Target, a YybH family protein from an unclassified Edaphobacter: MRTPRRKALNPAPLLLGLSLLLVATGCQPPPPDAAAVARAQADAEATLRQLDTDWLKTAAAKDIDGWVSFYAPDAAVLAPNEPIATDHTSIRRSVAGLLTLPSLFLTWHPTRVVISQAADMGYLYGGYTLTAKDEHGLPFTDNGKILEIWKKQSDGKWKCVADTWSSDLPVPTSPAPK
Binder, the starting 65-residue minibinder: DEMSEEARRYMRQFLRMQAAYKAYYANRGGGDDDDEDDVRLRQQLFLYYFQARRMMNRFFLDDDA

Structure prediction before any mutation:
Amino acid sequence: MRTPRRKALNPAPLLLGLSLLLVATGCQPPPPDAAAVARAQADAEATLRQLDTDWLKTAAAKDIDGWVSFYAPDAAVLAPNEPIATDHTSIRRSVAGLLTLPSLFLTWHPTRVVISQAADMGYLYGGYTLTAKDEHGLPFTDNGKILEIWKKQSDGKWKCVADTWSSDLPVPTSPAPK
Amino acid sequence: DEMSEEARRYMRQFLRMQAAYKAYYANRGGGDDDDEDDVRLRQQLFLYYFQARRMMNRFFLDDDA
Repeated sequence: MRTPRRKALNPAPLLLGLSLLLVATGCQPPPPDAAAVARAQADAEATLRQLDTDWLKTAAAKDIDGWVSFYAPDAAVLAPNEPIATDHTSIRRSVAGLLTLPSLFLTWHPTRVVISQAADMGYLYGGYTLTAKDEHGLPFTDNGKILEIWKKQSDGKWKCVADTWSSDLPVPTSPAPK
Repeated sequence: DEMSEEARRYMRQFLRMQAAYKAYYANRGGGDDDDEDDVRLRQQLFLYYFQARRMMNRFFLDDDA
């Protein structure tokens, strides 16, 4: 929305003083109006929820390349008890180790998506359930929590720039079973 | 080749979890002992052993198992 007073673009002596103040204070342009911000955030949230759904389909298909394609080139994967993976070779290796579990069924569901005011970053958290069989063919269930950080790329597509997860199963206090 | 201090810490964790996981199965009663505490312990041991095994593949193996 433009006003006639902003069209008087060069009352130079007074606006130079205001411009110097804005530069001195780390001036930020005014934010878009609240309705435009809310619409952009809602559109981004819908996009991230759909991407998260499509990402889960790669797990069901055991599609390692498809899974890795959701990560940005500079992404970091923070798998528990594993060094941070910071390149696509390391990320691919981490994902491949997960997706080769026998009888793997993996699902997750977002609880909340939060989008930045500029609609260029967001985070998503929720729960996961993983079921599989152990090395002896016995059923195994792991429930836990996910956190994903997403960033809009220069081509306008969203990529995950960081994720992590944590199991709700506690670390065993004693390995000596009955 | 000299391992980093970080890699040595992960190696010790792997060996600990592998030993615990193997000890569970060495002492397990035939596969028909399925009470809730036994199932939970088995799942805990496998989870942490599996995580440590994935870590080992990142440091020490060319191929994932």

The site combines target strands around Lys133-Asp142, part of a helix around Ser90-Leu98, and proline-rich loops near Pro83 and Pro170. It offers acids (Glu82, Asp134, Glu135), greasy side chains (Leu98, Leu101, Phe140) and exposed loop backbone. The starting binder meets it with two helices: helix 1 brings Tyr10, Tyr21 and Tyr25, while helix 2 supplies most of the contacts between Arg42 and Phe59. All structures and binding changes here are computed by a model that scores predicted interfaces; nothing is measured.

Each candidate is compared with the running best, which at first is the starting binder. Try to answer each problem before reading its solution.

## Candidate 1: Y49F

Problem: Tyr49, on binder helix 2, hydrogen-bonds to the target's Glu135 and packs against it. The substitution keeps the ring but removes the hydroxyl. Is Y49F harmful or helpful?

Solution: Harmful, apparently: predicted binding is worse, and the running best stays. The model finds no confident placement for this candidate, so its new contacts can't be read. A likely reason is that Phe cannot hydrogen-bond to Glu135 through its side chain.

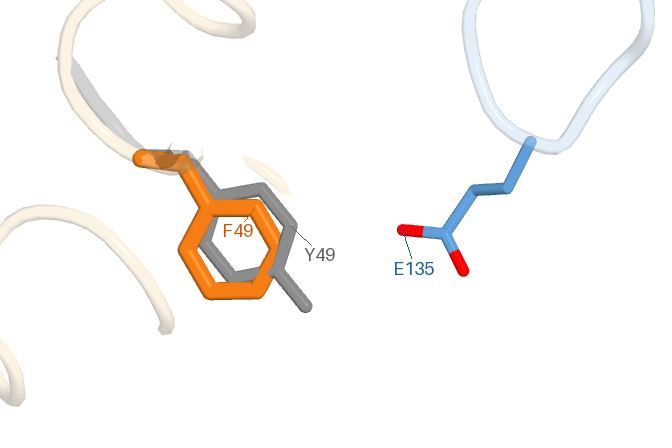
Close-up of Y49F, with the old side chain in gray, the new one in orange and the target's Glu135 in blue. Here and below, any dashes link polar atoms that lie close in one sampled model; the discussion ignores those that don't recur across predictions.

## Candidate 2: Q43M

Problem: Gln43, on helix 2, packs on the target's Phe140 and Thr141 and hydrogen-bonds to the backbone of Thr141. Can you tell whether Q43M damages the interface between this binder and the target?

Solution: It does not seem to; predicted binding holds at about the same level, and the running best stays. Met43 still packs on Phe140 but loses Thr141. Elsewhere, binder Arg42 gains a salt bridge with the target's Asp134. Met is nonpolar, which probably suits Phe140 but cannot replace the hydrogen bond.

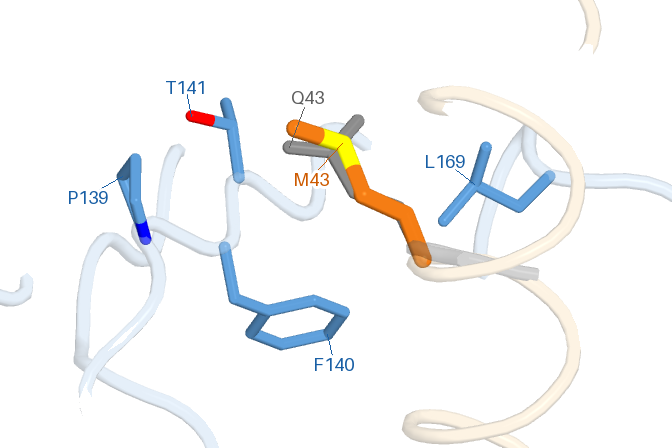
Close-up of Q43M with the target's Pro139, Phe140, Thr141 and Leu169.

## Candidate 3: Y24H

Problem: Tyr24 sits on helix 1 and makes no steady contact with the target. Does Y24H bring about stronger binding than that of the running best?

Solution: No, predicted binding weakens, and the substitution is dropped. The model has no confident placement for the His24 candidate. Since Tyr24 had no steady target contact to lose, the contacts don't explain the result.

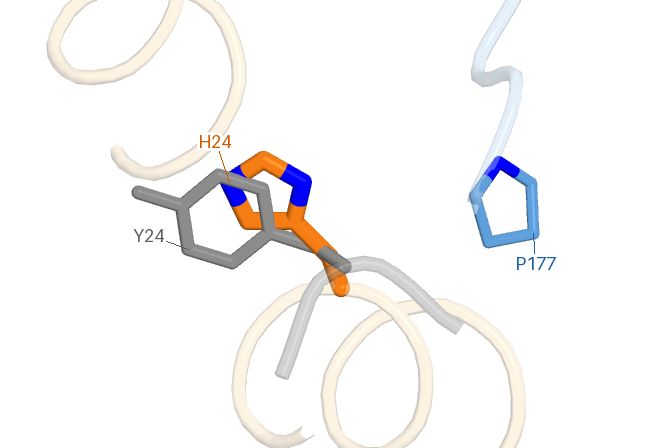
Close-up of Y24H with the target's Pro177.

## Candidate 4: Q51L

Problem: Gln51, on helix 2, packs on the target's Pro80 and hydrogen-bonds to Asn81. Leu is similar in size but nonpolar. Does Q51L undermine what the running best already does well against the target?

Solution: No, it is predicted to keep pace, and the running best stays. Leu51 still packs on Pro80 but gives up the bond to Asn81. Around it, Arg42 gains a salt bridge with the target's Asp134, while Gln44, Tyr48 and Arg58 each lose a contact and Arg58 comes near the like-charged Arg93 of the target. The greasy contact with Pro80 probably preserves part of this residue's role.

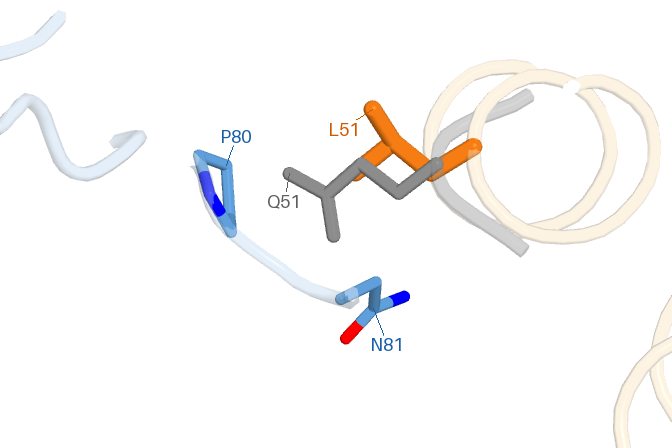
Close-up of Q51L with the target's Pro80 and Asn81.

## Candidate 5: N57D

Problem: Asn57, on helix 2, only grazes the target's Arg93. Asp would put a negative charge there. Does N57D weaken or strengthen binding to the target?

Solution: Neither; predicted binding is steady, and the running best is unchanged. Asp57 makes no steady contact with the target. Opposite charges can attract, but no salt bridge with Arg93 appears in the model.

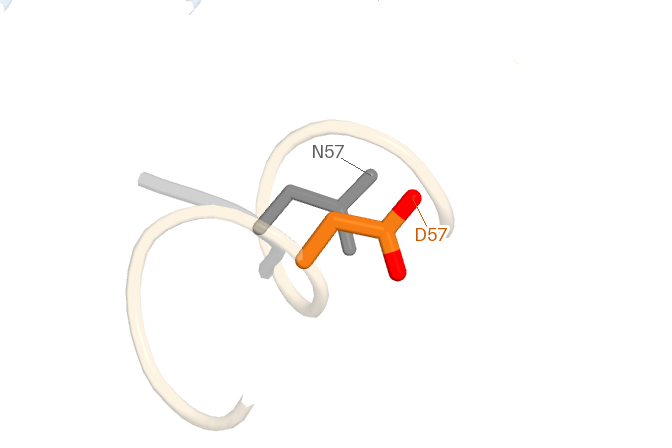
Close-up of N57D, where no target residue is close enough to be drawn.

## Candidate 6: D62Q

Problem: Asp62 lies in the loop near the binder's C-terminal end, without steady target contact. Does the D62Q variant represent an improvement in binding to the target?

Solution: No; predicted binding is neither better nor worse, and the running best stays. Gln62 makes no steady contact either. Removing a charge this far from the target probably matters little.

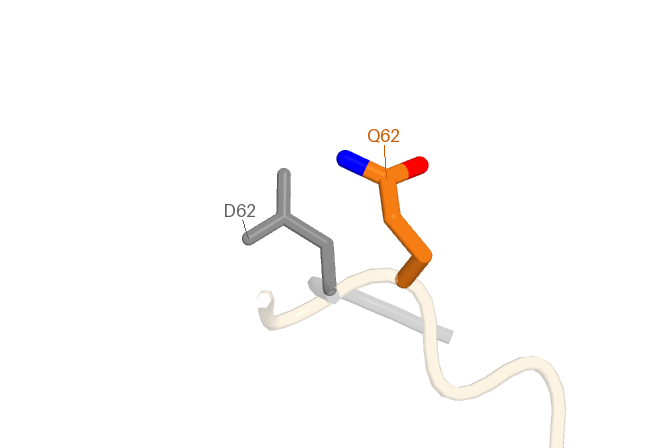
Close-up of D62Q, where no target residue is close enough to be drawn.

## Candidate 7: M55G

Problem: Met55, on helix 2, packs on the target's Glu82 and Pro83. Gly removes the whole side chain. Is M55G harmful or helpful?

Solution: Helpful, apparently, and by a wide margin: predicted binding is far better, so M55G becomes the running best. Gly55 only grazes Asn81, Glu82 and Pro83. The binder therefore gives up contact here, and the contacts don't account for the gain. Relief from a bulky side chain is possible, but unproven.

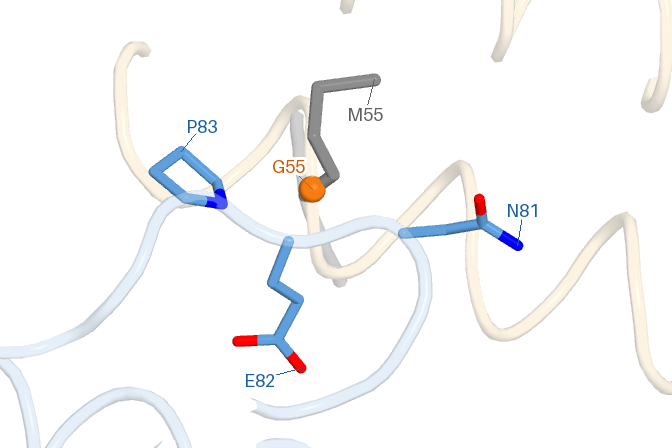
Close-up of M55G with the target's Asn81, Glu82 and Pro83.

## Candidate 8: F50I

Problem: The running best now carries Gly55. Its Phe50, on helix 2, packs on the target's Leu98 and Leu101. Can you tell whether F50I damages the interface?

Solution: Probably not; predicted binding holds at about the same level, and the running best stays. Ile50 keeps Leu101 but loses Leu98. Arg54 gains packing on the target's Gly97, while Tyr21 loses His136 and Phe46 loses Leu101. Ile is smaller than Phe but still greasy, which likely suits Leu101.

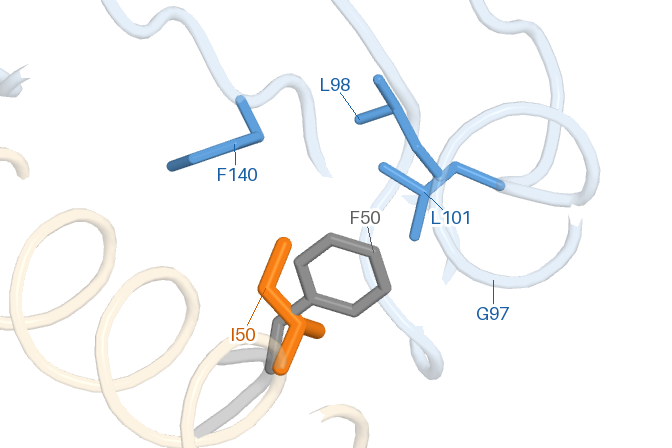
Close-up of F50I with the target's Gly97, Leu98, Leu101 and Phe140.

## Candidate 9: F50Q

Problem: The same Phe50, packed on the target's Leu98 and Leu101, is now exchanged for a polar, uncharged residue. Does F50Q bring about stronger binding than that of the running best?

Solution: No, predicted binding weakens greatly, and the running best stays. The model gives no confident placement, so there are no new contacts to examine. Polarity beside two leucines is a tempting explanation, but this result alone cannot establish it.

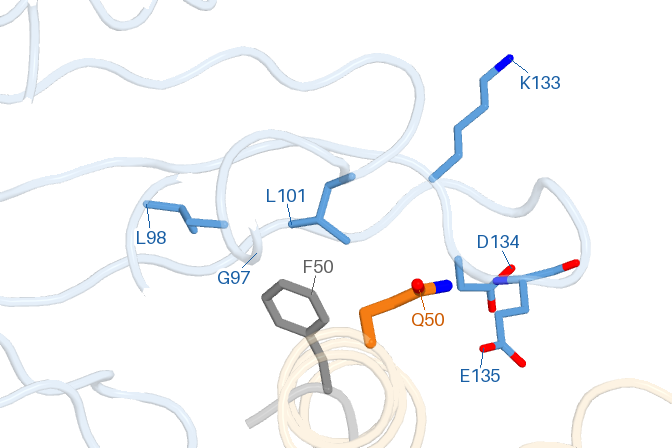
Close-up of F50Q, laid onto the earlier design's pose, with the target's Gly97, Leu98, Leu101, Lys133, Asp134 and Glu135.

## Candidate 10: Q44L

Problem: Gln44, on helix 2, packs on the target's Leu169, Pro170 and Pro172 and hydrogen-bonds to the backbone of Pro170. Does Q44L undermine what the running best already does well against the target?

Solution: Yes, it is predicted to undermine it severely, and it is not carried forward. No confident placement emerges. Leu can offer greasy packing, but its side chain cannot form the hydrogen bond to Pro170's backbone, which is the likely weakness.

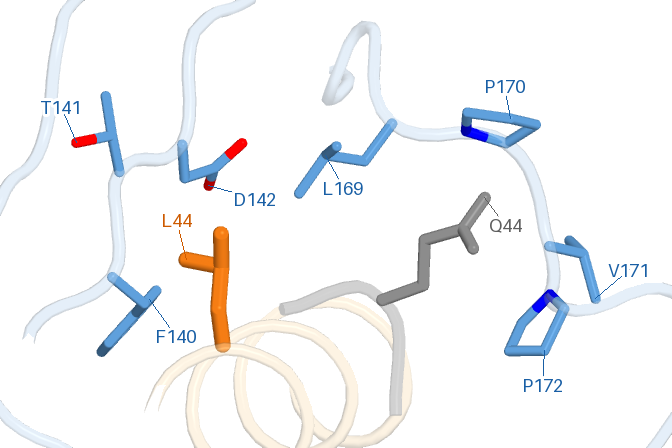
Close-up of Q44L, laid onto the earlier design's pose, with the target's Phe140, Thr141, Asp142, Leu169, Pro170, Val171 and Pro172.

## Candidate 11: Q43S

Problem: In the running best, Gln43 packs on the target's Phe140 and hydrogen-bonds to the backbone of Thr141. Ser is also polar, but much smaller. Does Q43S weaken or strengthen binding to the target?

Solution: It strengthens predicted binding, and Q43S joins M55G in the running best. Ser43 keeps both contacts. Elsewhere, Met17 gains Pro172, Tyr25 gains Asp134 and Tyr48 gains Leu169, while Gln44 loses Leu169, and Phe50 and Arg54 lose Leu98. Ser probably works because it does the same polar job with less bulk.

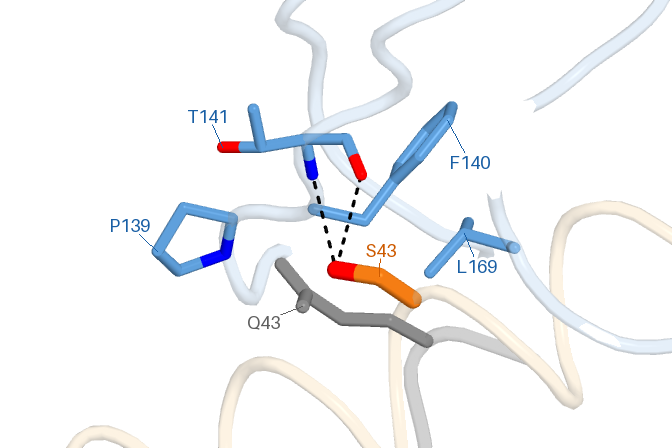
Close-up of Q43S with the target's Pro139, Phe140, Thr141 and Leu169.

## Candidate 12: Q44S

Problem: With Ser43 in place, neighboring Gln44 packs on the target's Pro170 and Pro172 and still hydrogen-bonds to the backbone of Pro170. Does the Q44S variant represent an improvement in binding to the target?

Solution: No, a large regression is predicted, and the running best stays. The model again has no confident placement. Ser is polar like Gln but shorter, so it probably cannot supply both the reach and the packing.

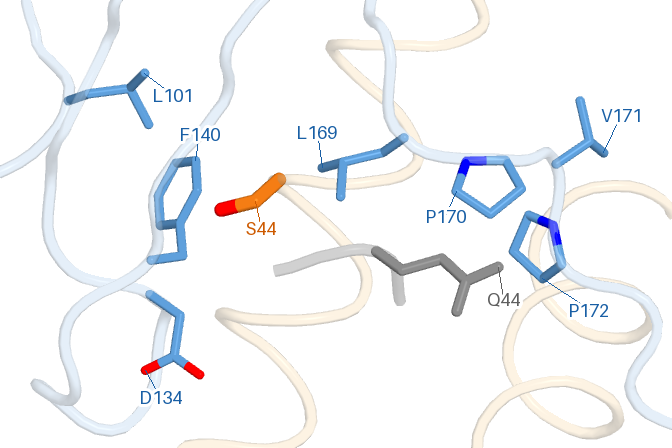
Close-up of Q44S, laid onto the earlier design's pose, with the target's Leu101, Asp134, Phe140, Leu169, Pro170, Val171 and Pro172.

## Candidate 13: A20E

Problem: Ala20, on helix 1, has no steady contact with the target. Glu is longer and negatively charged. Is A20E harmful or helpful?

Solution: Harmful, apparently: predicted binding is worse, and Ala20 stays. Glu20 merely grazes the target's Pro172 and Ser174. Ser43 gains packing on Thr141, while Tyr21 loses Glu135. The new charge meets no opposite charge among its contacts, which may be part of the cost.

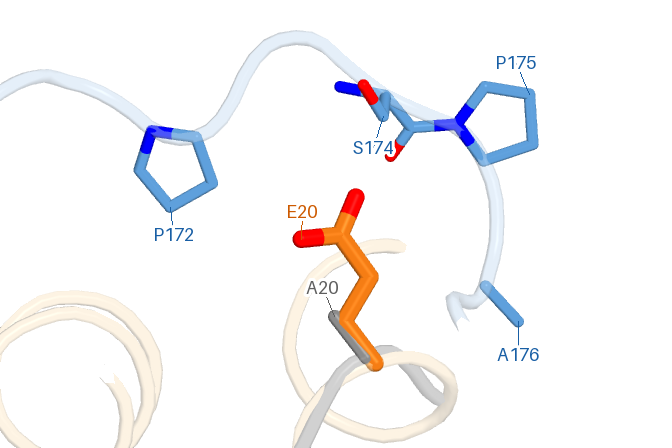
Close-up of A20E with the target's Pro172, Ser174, Pro175 and Ala176.

## Candidate 14: F46Y

Problem: Phe46, on helix 2, packs on the target's Leu101, Asp134, Glu135 and Phe140. Tyr adds a hydroxyl to the ring. Can you tell whether F46Y damages the interface?

Solution: There is little sign of it; predicted binding holds, and the running best stays. Tyr46 loses Leu101 but keeps the other three contacts. Ser43 gains Thr141 and Tyr21 loses Glu135. The retained aromatic ring likely explains the steadiness.

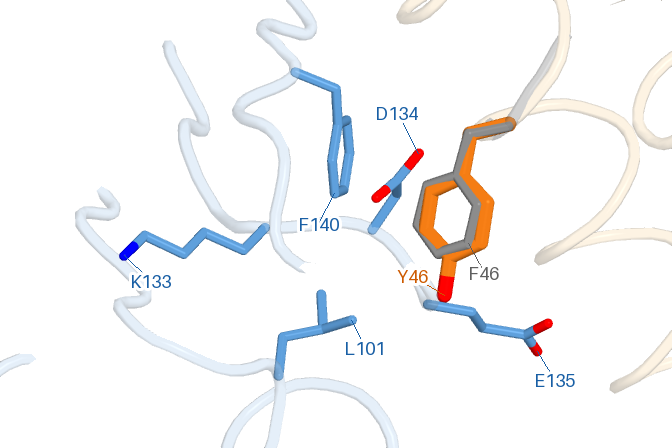
Close-up of F46Y with the target's Leu101, Lys133, Asp134, Glu135 and Phe140.

## Candidate 15: R58Q

Problem: Arg58, on helix 2, hydrogen-bonds to the backbone of the target's Pro83 and Ile84 and packs on Pro83 and Ala85. Does R58Q bring about stronger binding than that of the running best?

Solution: No; predicted binding roughly matches the reference, which stays. Gln58 still packs on Pro83 and now hydrogen-bonds to Arg93. Phe50 gains Leu98, and Arg54 loses its packing on Ser94. Gln is polar too, so one hydrogen bond may partly make up for those lost.

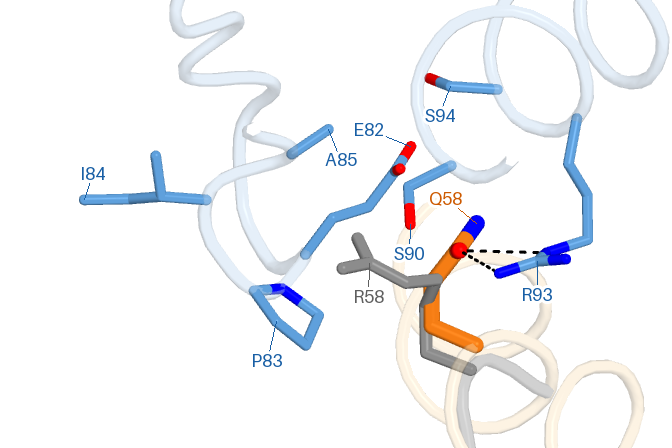
Close-up of R58Q with the target's Glu82, Pro83, Ile84, Ala85, Ser90, Arg93 and Ser94.

## Candidate 16: D62E

Problem: Asp62, in the C-terminal loop, still has no steady target contact. Glu keeps its charge and is slightly longer. Does D62E undermine what the running best already does well against the target?

Solution: No, it is predicted to keep pace, and the running best stays. Glu62 does not make steady contact either, though Phe50 gains packing on Leu98. With the charge unchanged and the target out of reach, little difference is expected.

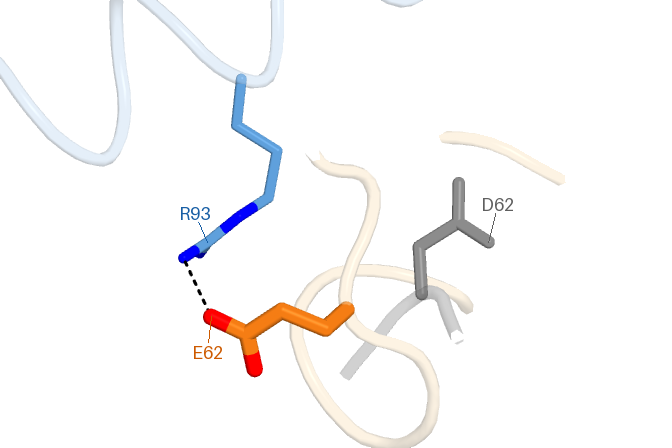
Close-up of D62E with the target's Arg93.

## Candidate 17: F50D

Problem: In the running best, Phe50 packs on the target's Leu101. Asp is small and charged. Does F50D weaken or strengthen binding to the target?

Solution: Neither; predicted binding is steady, and the running best stays. Asp50 only grazes Leu101, and Arg54 loses its hydrogen bonds and packing with Ser94. The contacts don't explain this tolerance. It also argues against blaming polarity alone for the F50Q result, although that candidate was tried before Ser43 arrived.

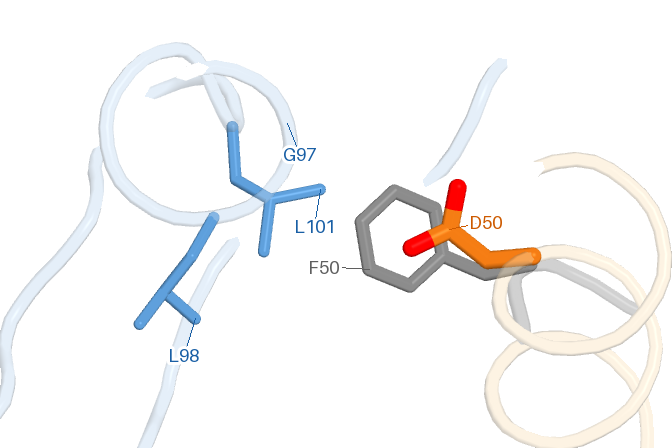
Close-up of F50D with the target's Gly97, Leu98 and Leu101.

## Candidate 18: F46W

Problem: Phe46 packs on the target's Leu101, Asp134, Glu135 and Phe140. Trp is a larger aromatic. Does the F46W variant represent an improvement in binding to the target?

Solution: No; predicted binding is neither better nor worse, and the running best stays. Trp46 loses Leu101 but keeps the other three. Tyr21 loses its hydrogen bond to Glu135's backbone, and Tyr49 loses its contacts with Glu135. Aromatic character at position 46 may help offset these losses.

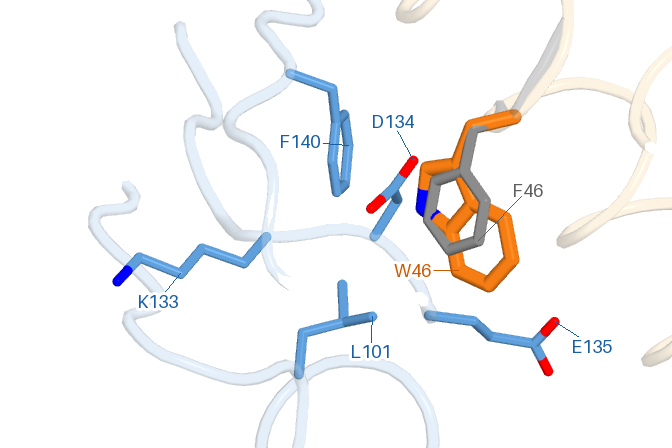
Close-up of F46W with the target's Leu101, Lys133, Asp134, Glu135 and Phe140.

## The overall best

The best design is the starting binder with M55G + Q43S, and its predicted binding is far better than the start's.

Final binder: DEMSEEARRYMRQFLRMQAAYKAYYANRGGGDDDDEDDVRLRSQLFLYYFQARRGMNRFFLDDDA

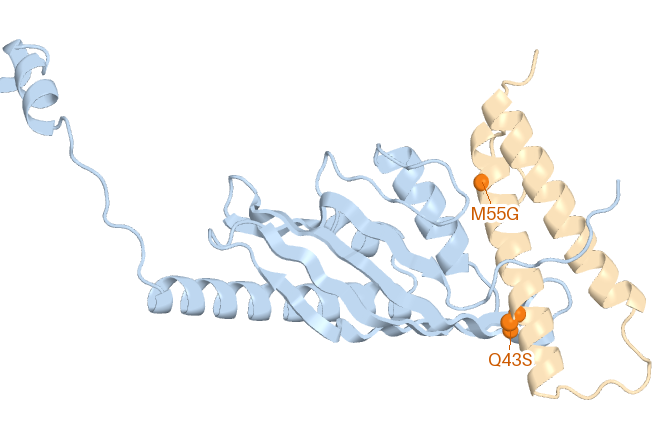
The whole final complex, with the target in pale blue, the binder in pale orange and the side chains that differ from the start as orange spheres.

## What this target wants from a binder

The predictions favor a helix 2 that fits closely without excess bulk. Position 44 is the most demanding one tested: keep Gln, which combines polarity with reach, and avoid Leu or Ser. At position 43, small, polar Ser is favored over Gln, while Met merely matched Gln. At position 55, Gly is strongly favored over Met, for reasons the contacts leave open.

Position 46 accepts Phe, Tyr or Trp, so an aromatic is a sensible choice. Tyr is favored over Phe at 49, probably for its bond to Glu135, though F46W loses that bond without a predicted penalty. Position 50 gives no simple rule: Phe, Ile and Asp perform alike, while Gln does far worse.

Positions 51 and 58 tolerate the single changes tried, as do 57 and 62, which lie at or beyond the edge of contact. On helix 1, avoid His at 24 and Glu at 20; lack of contact does not make a position free to change.

Other contacts look useful but are untested: Tyr21 and Tyr25 near Asp134 and His136, Tyr48 on the Pro170 loop, Arg53 with Glu135, and Arg54 with Glu82. Keeping their polar and aromatic groups is the cautious choice.